Interviewer: The target is a DUF1311 domain-containing protein: MRAYILTIALALSTSSSFAVSTCDSMPTKNQRMDCWSNLIGDYQREAEEYAFAVQESKKVPANVKHAVEEKHQAISNDANARCRKDELGYPENTCYIQQIQMFKDFTYKQTSKFGVPDKRLN

The starting design is a 65-residue minibinder: SKIRYYEVRHGGRVYILEFNQLKPFIMGMPLERQLEIVEDALKDHPDDPDLLEHREKLKKVIARQ

This is the structural model for those sequences.
Amino acid sequence: MRAYILTIALALSTSSSFAVSTCDSMPTKNQRMDCWSNLIGDYQREAEEYAFAVQESKKVPANVKHAVEEKHQAISNDANARCRKDELGYPENTCYIQQIQMFKDFTYKQTSKFGVPDKRLN
Amino acid sequence: SKIRYYEVRHGGRVYILEFNQLKPFIMGMPLERQLEIVEDALKDHPDDPDLLEHREKLKKVIARQ
Repeated sequence: MRAYILTIALALSTSSSFAVSTCDSMPTKNQRMDCWSNLIGDYQREAEEYAFAVQESKKVPANVKHAVEEKHQAISNDANARCRKDELGYPENTCYIQQIQMFKDFTYKQTSKFGVPDKRLN
Repeated sequence: SKIRYYEVRHGGRVYILEFNQLKPFIMGMPLERQLEIVEDALKDHPDDPDLLEHREKLKKVIARQ
């Protein structure tokens, strides 16, 4: 019989929740809504800036620029397809942020070899 | 049954969005800016029931502040 200690199942906890916990800590509903709106706006702006840096690059091939722009514009469709909706029909905040991060990850993978700065964390 | 597309001007760019794309696009903006975008889209699509309904929802949320 095996001598293995079975501790494997819990090793892959993700670390992506720190910004989420800050907004949910706000004492009033209006403060939580404002915090989430500002955070979503910051993530959207970061995605726009990353897409812009790709488009301004003289080293990124045109087909890669097109792929990044298509992926950037697809964020809303991806959120609609994948995320639960609130009463206004808006995608759940944390799920929407994940779609933006997936765009940033895609953009990094496609463009880092052409010298575009890594903007996944800013 | 025809999908309507809205031209949305924001940040010096123009976006071509249908209603289910419009909602996640504006959700990170101040509520008054969200309402402004919906009202601008209504100028080109004055009978759009999705835009009309969303305008009224936004007005109610703004009035609660």

Where does it sit?

Designer: Across target helices that carry W36, S37, I40, Q44, S76, N77, N80, N93 and Y96, and against a target loop running from E87 to P91. The binder's first helix meets target S76, Y90, P91 and Y96, while its third helix rests on target L88 and Y90. Every structure and outcome here is a computed prediction, untested by experiment.

Interviewer: Give me a call on binder mutation Q21N: keep, cut, or indifferent?

Designer: Cut; predicted binding worsens. In the first helix, Q21 lies against target S76 and N77, hydrogen-bonding to N77 and, through its backbone, to S76. Asparagine keeps the amide but is one carbon shorter, so it may not reach. The variant has no reliable pose to confirm that.

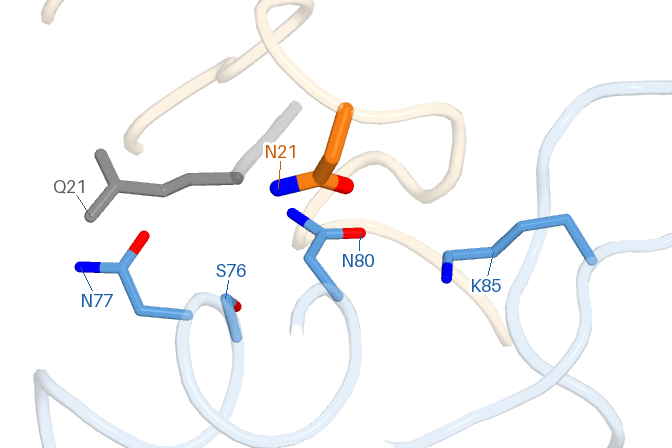
Q21N overlaid on the earlier pose near target S76, N77 and N80, with the old side chain gray, the new one orange and target residues blue. In every panel, a dashed line is a polar contact in that particular model; some don't hold up in repeat predictions, and the text doesn't count them.

Interviewer: Which direction does affinity move with M27L?

Designer: Downward, in the prediction. M27, also in the first helix, nestles among target I40, Y90, P91 and Y96. Leucine is hydrophobic too, but shorter and branched, and may fit this patch less well than flexible methionine. Where the variant sits is uncertain.

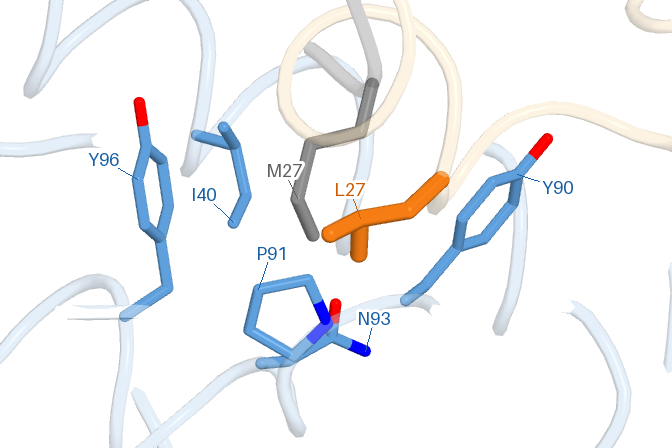
M27L beside target I40, Y90, P91 and Y96.

Interviewer: Were the binder to carry H54Y, how would it fare?

Designer: Likely worse than the working design, which is still the starting sequence. From the third helix, H54 touches target L88 and Y90 and hydrogen-bonds to Y90. Tyrosine's larger ring puts its polar group farther out, which could spoil that geometry, though no dependable pose emerges.

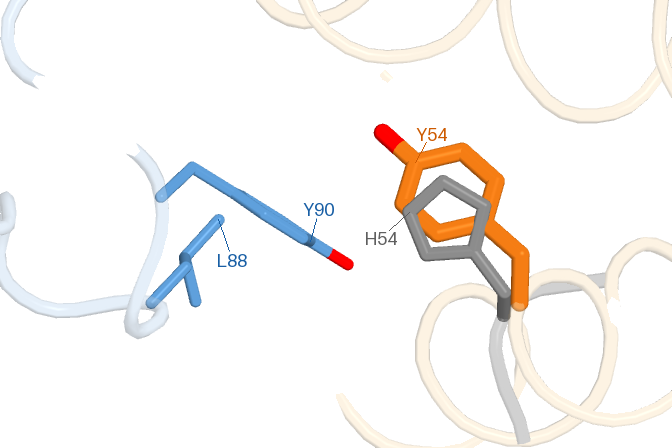
H54Y beside target L88 and Y90.

Interviewer: Weaker or stronger with H54A?

Designer: Weaker, as modelled, again without a clear placement. Alanine has neither a ring to cover target L88 nor a polar group for target Y90. With both a larger and a smaller residue doing worse, histidine's particular shape and hydrogen bonding seem to matter.

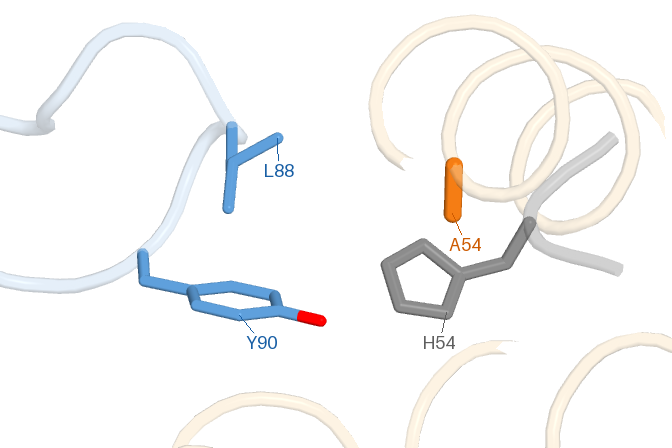
H54A beside target L88 and Y90.

Interviewer: Rate F25Y as positive, negative, or null for affinity.

Designer: Null, by prediction, so F25 stays. This first-helix residue bonds to target Q44 through its backbone, whereas tyrosine makes no lasting contact. Binder Y15 also loses its hydrogen bond to target E48, and binder Q21 its packing against target S76. Those contacts appear dispensable.

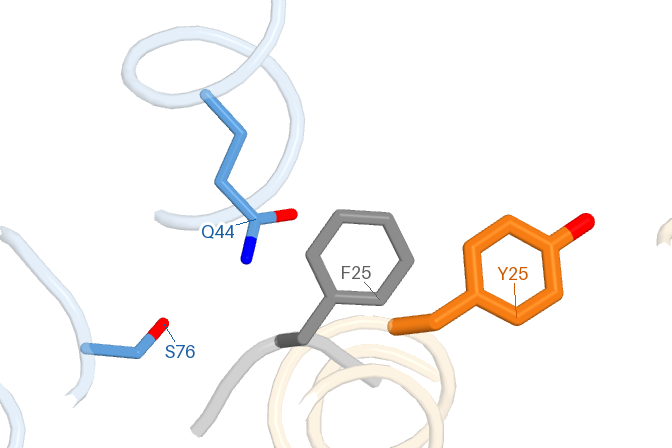
F25Y with target Q44 and S76.

Interviewer: True or false: R13S with M27F binds less tightly than the working design.

Designer: True, it is predicted to bind less tightly. R13, in the second strand, only grazes target H72, while M27 is surrounded by the target's hydrophobic patch. A rigid phenyl ring might crowd that spot, but with paired mutations and an unresolved pose, neither can take the blame alone.

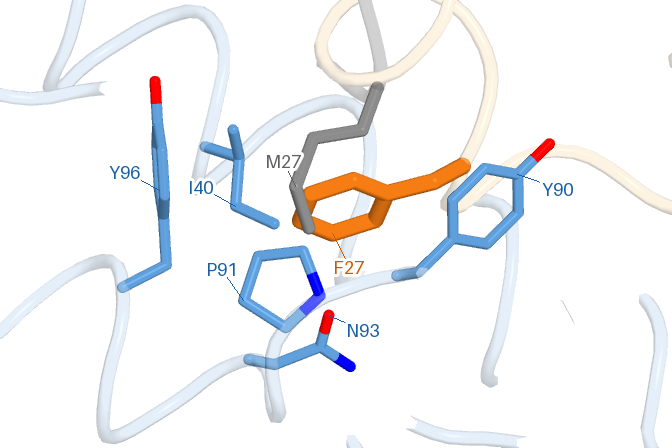
M27F among target I40, Y90, P91 and Y96.

Interviewer: Keep, cut, or indifferent on P24I?

Designer: Keep; predicted binding improves greatly, and this becomes the working design. Like proline, isoleucine contacts target S76, P91 and Y96. Its backbone still bonds to target Q44, though no longer to Y96, and the bonds from binder Y15 and F25 disappear. So the gain comes despite lost hydrogen bonds. Isoleucine may fill the hydrophobic surface better, and removing proline may relax the first helix.

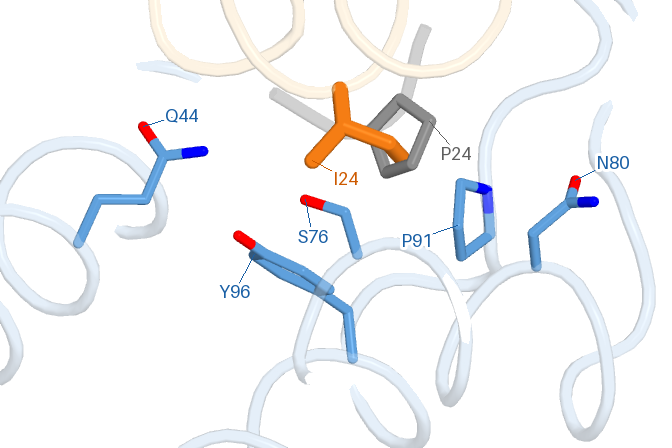
P24I with target Q44, S76, P91 and Y96.

Interviewer: Which way does affinity go with L58A and V61A together?

Designer: Sharply downward, as computed, with no trustworthy pose. Both sit in the third helix. L58 leans on target L88, and V61 lies against target M33, E87 and L88, with a backbone bond to target N30. The alanines presumably strip away the nonpolar bulk around that target leucine.

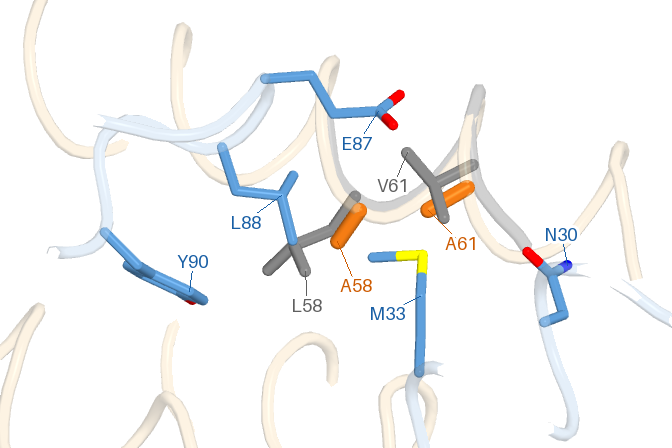
L58A and V61A overlaid on the earlier pose, with target N30, M33, E87 and L88.

Interviewer: How would the binder fare with L58A alone?

Designer: Likely far worse than the working design. Even with V61 intact, the binder finds no settled position. L58 seems to supply essential packing against target L88, and it may also support the binder's own fold.

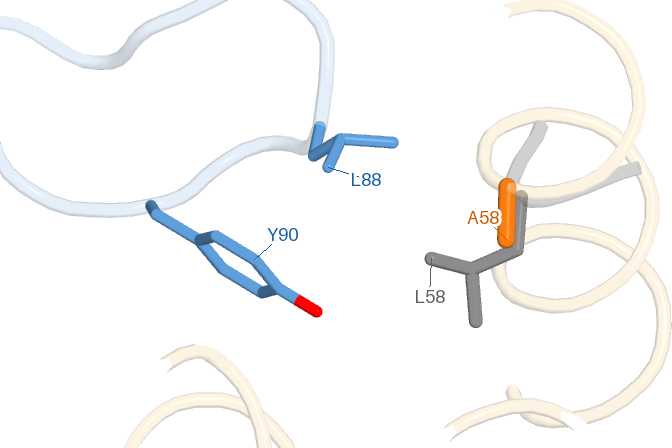
L58A overlaid on the earlier pose, with target L88 and Y90.

Interviewer: Weaker or stronger with V61S?

Designer: Much weaker, in the prediction. Serine merely brushes target L88 and gives up valine's contacts with target N30, M33 and E87. A small polar side chain is probably poor cover for this surface. Binder positions 58 and 61 are thus each sensitive on their own.

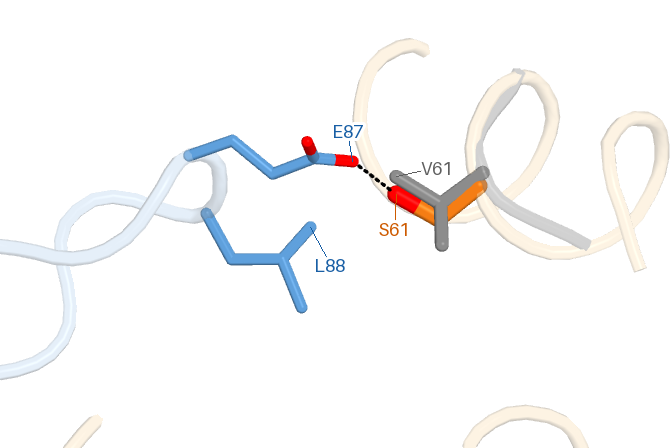
V61S near target E87 and L88, with the old binder overlaid on the new pose.

Interviewer: Is M27Q positive, negative, or null?

Designer: Strongly negative for expected affinity. Glutamine still reaches target Y90, P91 and Y96, but loses methionine's packing against target I40 and the backbone bond it now makes to target S37. Similar length is apparently not enough. Taken with leucine's result, this suggests the position needs both reach and a nonpolar tip.

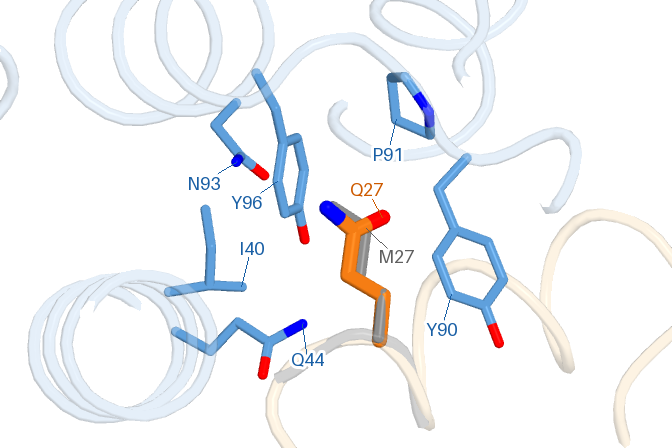
M27Q with target I40, Y90, P91 and Y96.

Interviewer: True or false: P30Q loosens binding relative to the working design.

Designer: False; it is predicted to bind more tightly, and is carried forward with P24I. In the loop after the first helix, proline hardly reaches target D34. Glutamine settles against that residue and hydrogen-bonds to target N38, while binder M29 gains a backbone bond to target S37. A longer polar side chain plausibly suits this polar stretch, and the loop may be freer to adjust.

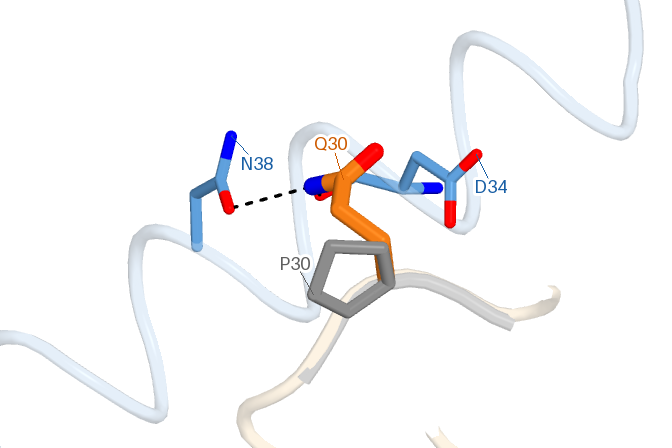
P30Q beside target D34 and N38.

Interviewer: What is your call on K23M with I26V?

Designer: Cut; modelled binding worsens. In the first helix, methionine rests on target Y90 as lysine does, and valine touches that ring more fully than isoleucine. Binder H54 even gains a bond to the backbone of target L88. The contacts don't explain the decline, and the mutations' effects can't be separated.

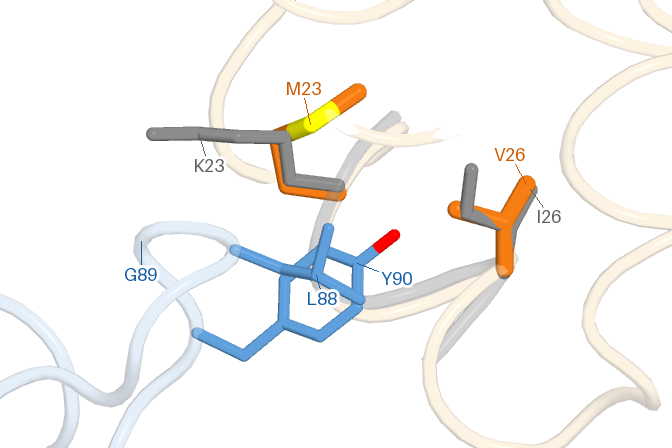
K23M and I26V with target L88, G89 and Y90.

Interviewer: Where does affinity move with K23R?

Designer: Far downward, by prediction. Arginine retains the positive charge and the contact with target Y90, and adds a hydrogen bond to the backbone of target G89. Nothing there accounts for the loss, so an extra bond is no guarantee of a better design.

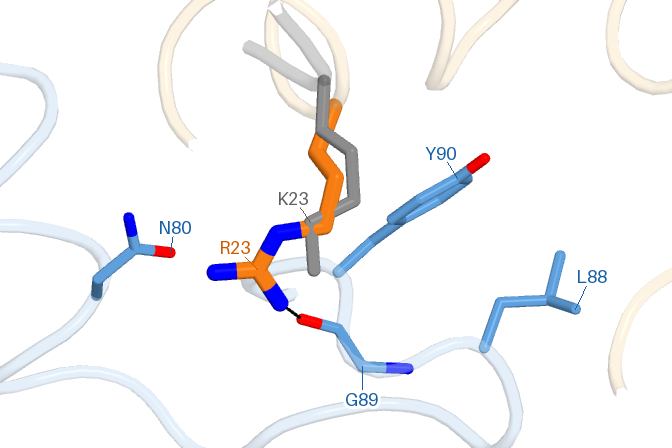
K23R with target N80, L88, G89 and Y90.

Interviewer: Were the binder to carry K59L, how would it compare?

Designer: Likely far worse than the working design. Neither residue at this third-helix position keeps contact with the target. Elsewhere, though, binder M27 and L31 lose their backbone bonds to target S37 and D34, respectively, and binder Q30 stops packing against target D34. The effect looks indirect, perhaps through a change in how the binder's helices sit together.

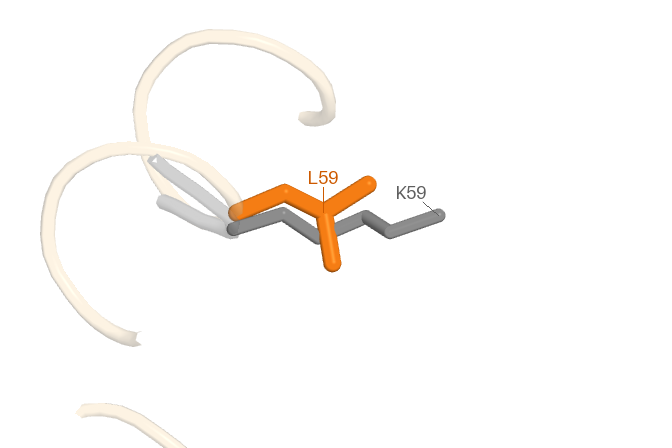
K59L, with no target residue close enough to be drawn.

Interviewer: Weaker or stronger with I26L and G28N?

Designer: Stronger, as predicted, and both join the working design. Position 26 only skims target Y90 before and after. In the loop, G28 has just glancing contacts around target S37 to Q44, whereas asparagine lies against target W36 and S37 and hydrogen-bonds to target N93.

The binder also shifts. Its N20 gains packing against target S76 and a bond to target N77, and its K23 bonds to target N80. In exchange, binder I24 leaves target Q44 and S76, and binder M27 loses its bond to target S37. The new amide is a tempting explanation, but neither mutation is made alone.

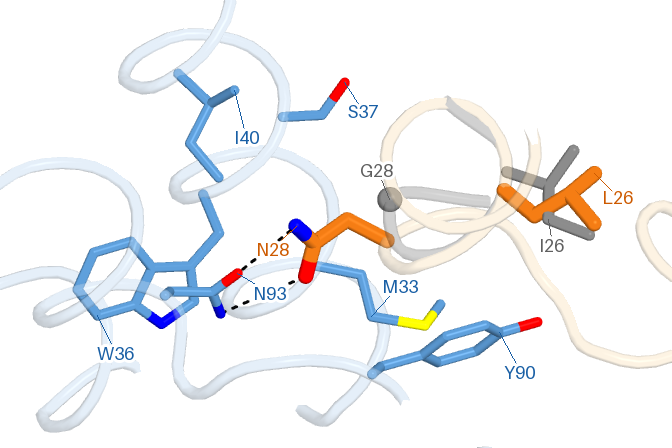
I26L and G28N near target W36, S37, Y90 and N93, with the old binder overlaid on the new pose.

Interviewer: How do you rate N28F for affinity?

Designer: Strongly negative, in the prediction. Phenylalanine finds target S37, I40 and Y96 but abandons target W36, and its ring cannot make the hydrogen bond to target N93. Binder I24 and Q30 gain some packing, yet binder N20 and K23 lose their bonds to target N77 and N80. The bulky ring may push the binder off its polar contacts.

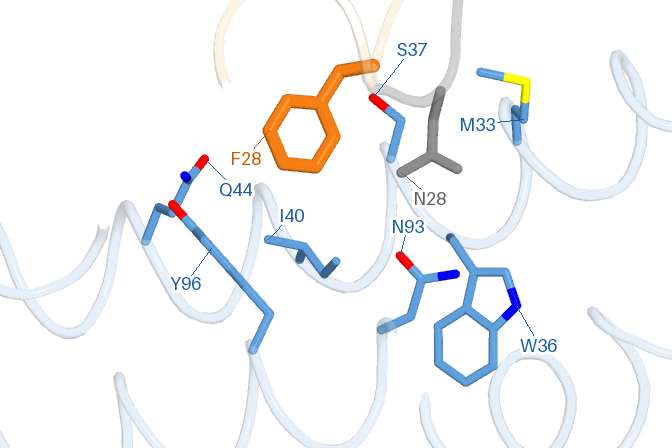
N28F with target W36, S37, I40, N93 and Y96.

Interviewer: True or false: the N28E design binds less tightly than the working one.

Designer: True, and by a wide predicted margin. Glutamate forms a salt bridge with target R45 in place of asparagine's contacts with target W36, S37 and N93. Binder M27 and M29 regain backbone bonds to target S37, but binder K23 and Q30 lose their bonds to target N80 and N30. The charge may draw the loop toward a different partner. Both replacements point to a compact, neutral, polar residue here.

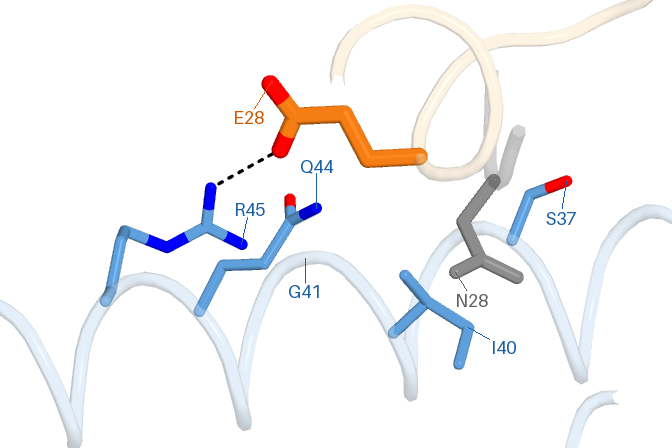
N28E near target S37, I40, Q44 and R45, with the old binder overlaid on the new pose.

Interviewer: Keep, cut, or indifferent on K57Y?

Designer: Cut; computed binding worsens greatly. This third-helix lysine only grazes target E87 and L88, and tyrosine only grazes L88, but the whole binder moves. Its R13, Y15 and L17 pick up target D42, G41 and Q44, while the bonds to target N77 and N80 break. Lysine's charge near target E87 may help orient the binder, though such light contact leaves that uncertain.

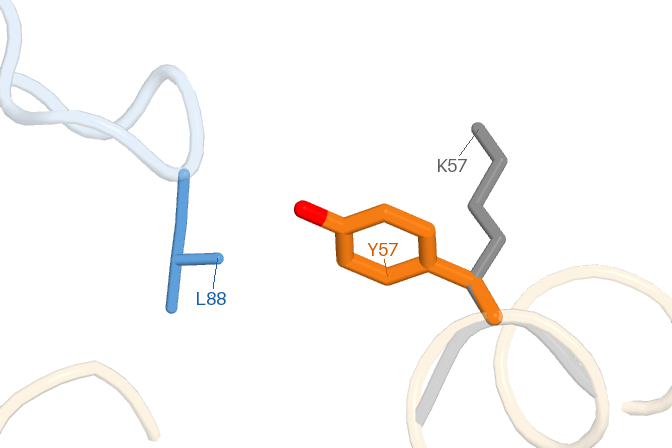
K57Y near target L88, with the old binder overlaid on the new pose.

Interviewer: Which design comes out best overall?

Designer: The one carrying P24I, I26L, G28N and P30Q: SKIRYYEVRHGGRVYILEFNQLKIFLMNMQLERQLEIVEDALKDHPDDPDLLEHREKLKKVIARQ

It is predicted to bind far better than the starting design, and its interface is modelled with confidence.

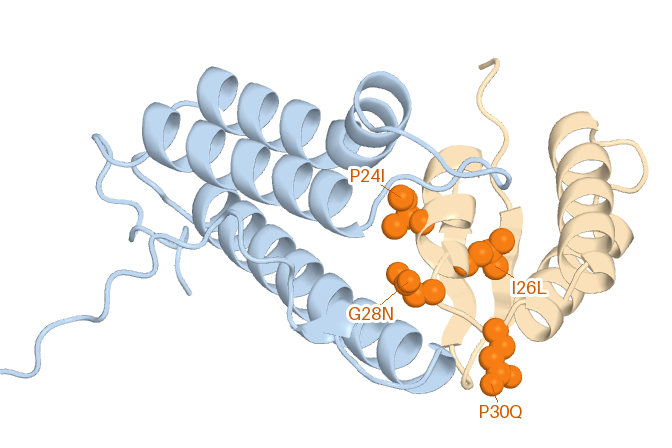
The final complex, with the target pale blue, the binder pale orange and the side chains that differ from the start as orange spheres.

Interviewer: What does this target want from a binder?

Designer: The predictions favor two hydrophobic anchors. From the first helix, isoleucine at 24 and methionine at 27 cover target P91 and Y96, with methionine also reaching target Y90. From the third, leucine at 58 and valine at 61 press against target L88, while histidine at 54 both packs and hydrogen-bonds at target Y90.

Around these, they favor well-placed polar groups: asparagine at 28 for target N93, glutamine at 30 for target N30, asparagine at 20 for target N77, and lysine at 23 for target N80 and G89. Binder Q34 bonds to target Y90 and binder R64 pairs with target E87, though neither is varied. Binder Q21, K57 and K59 are best retained, despite having little or no contact in the final pose.

They disfavor shrinking the third-helix anchors, replacing the histidine with tyrosine, making position 27 branched or polar, putting arginine at 23, and placing a large ring or a negative charge at 28. A new hydrogen bond or salt bridge should always be weighed against what the rest of the interface gives up.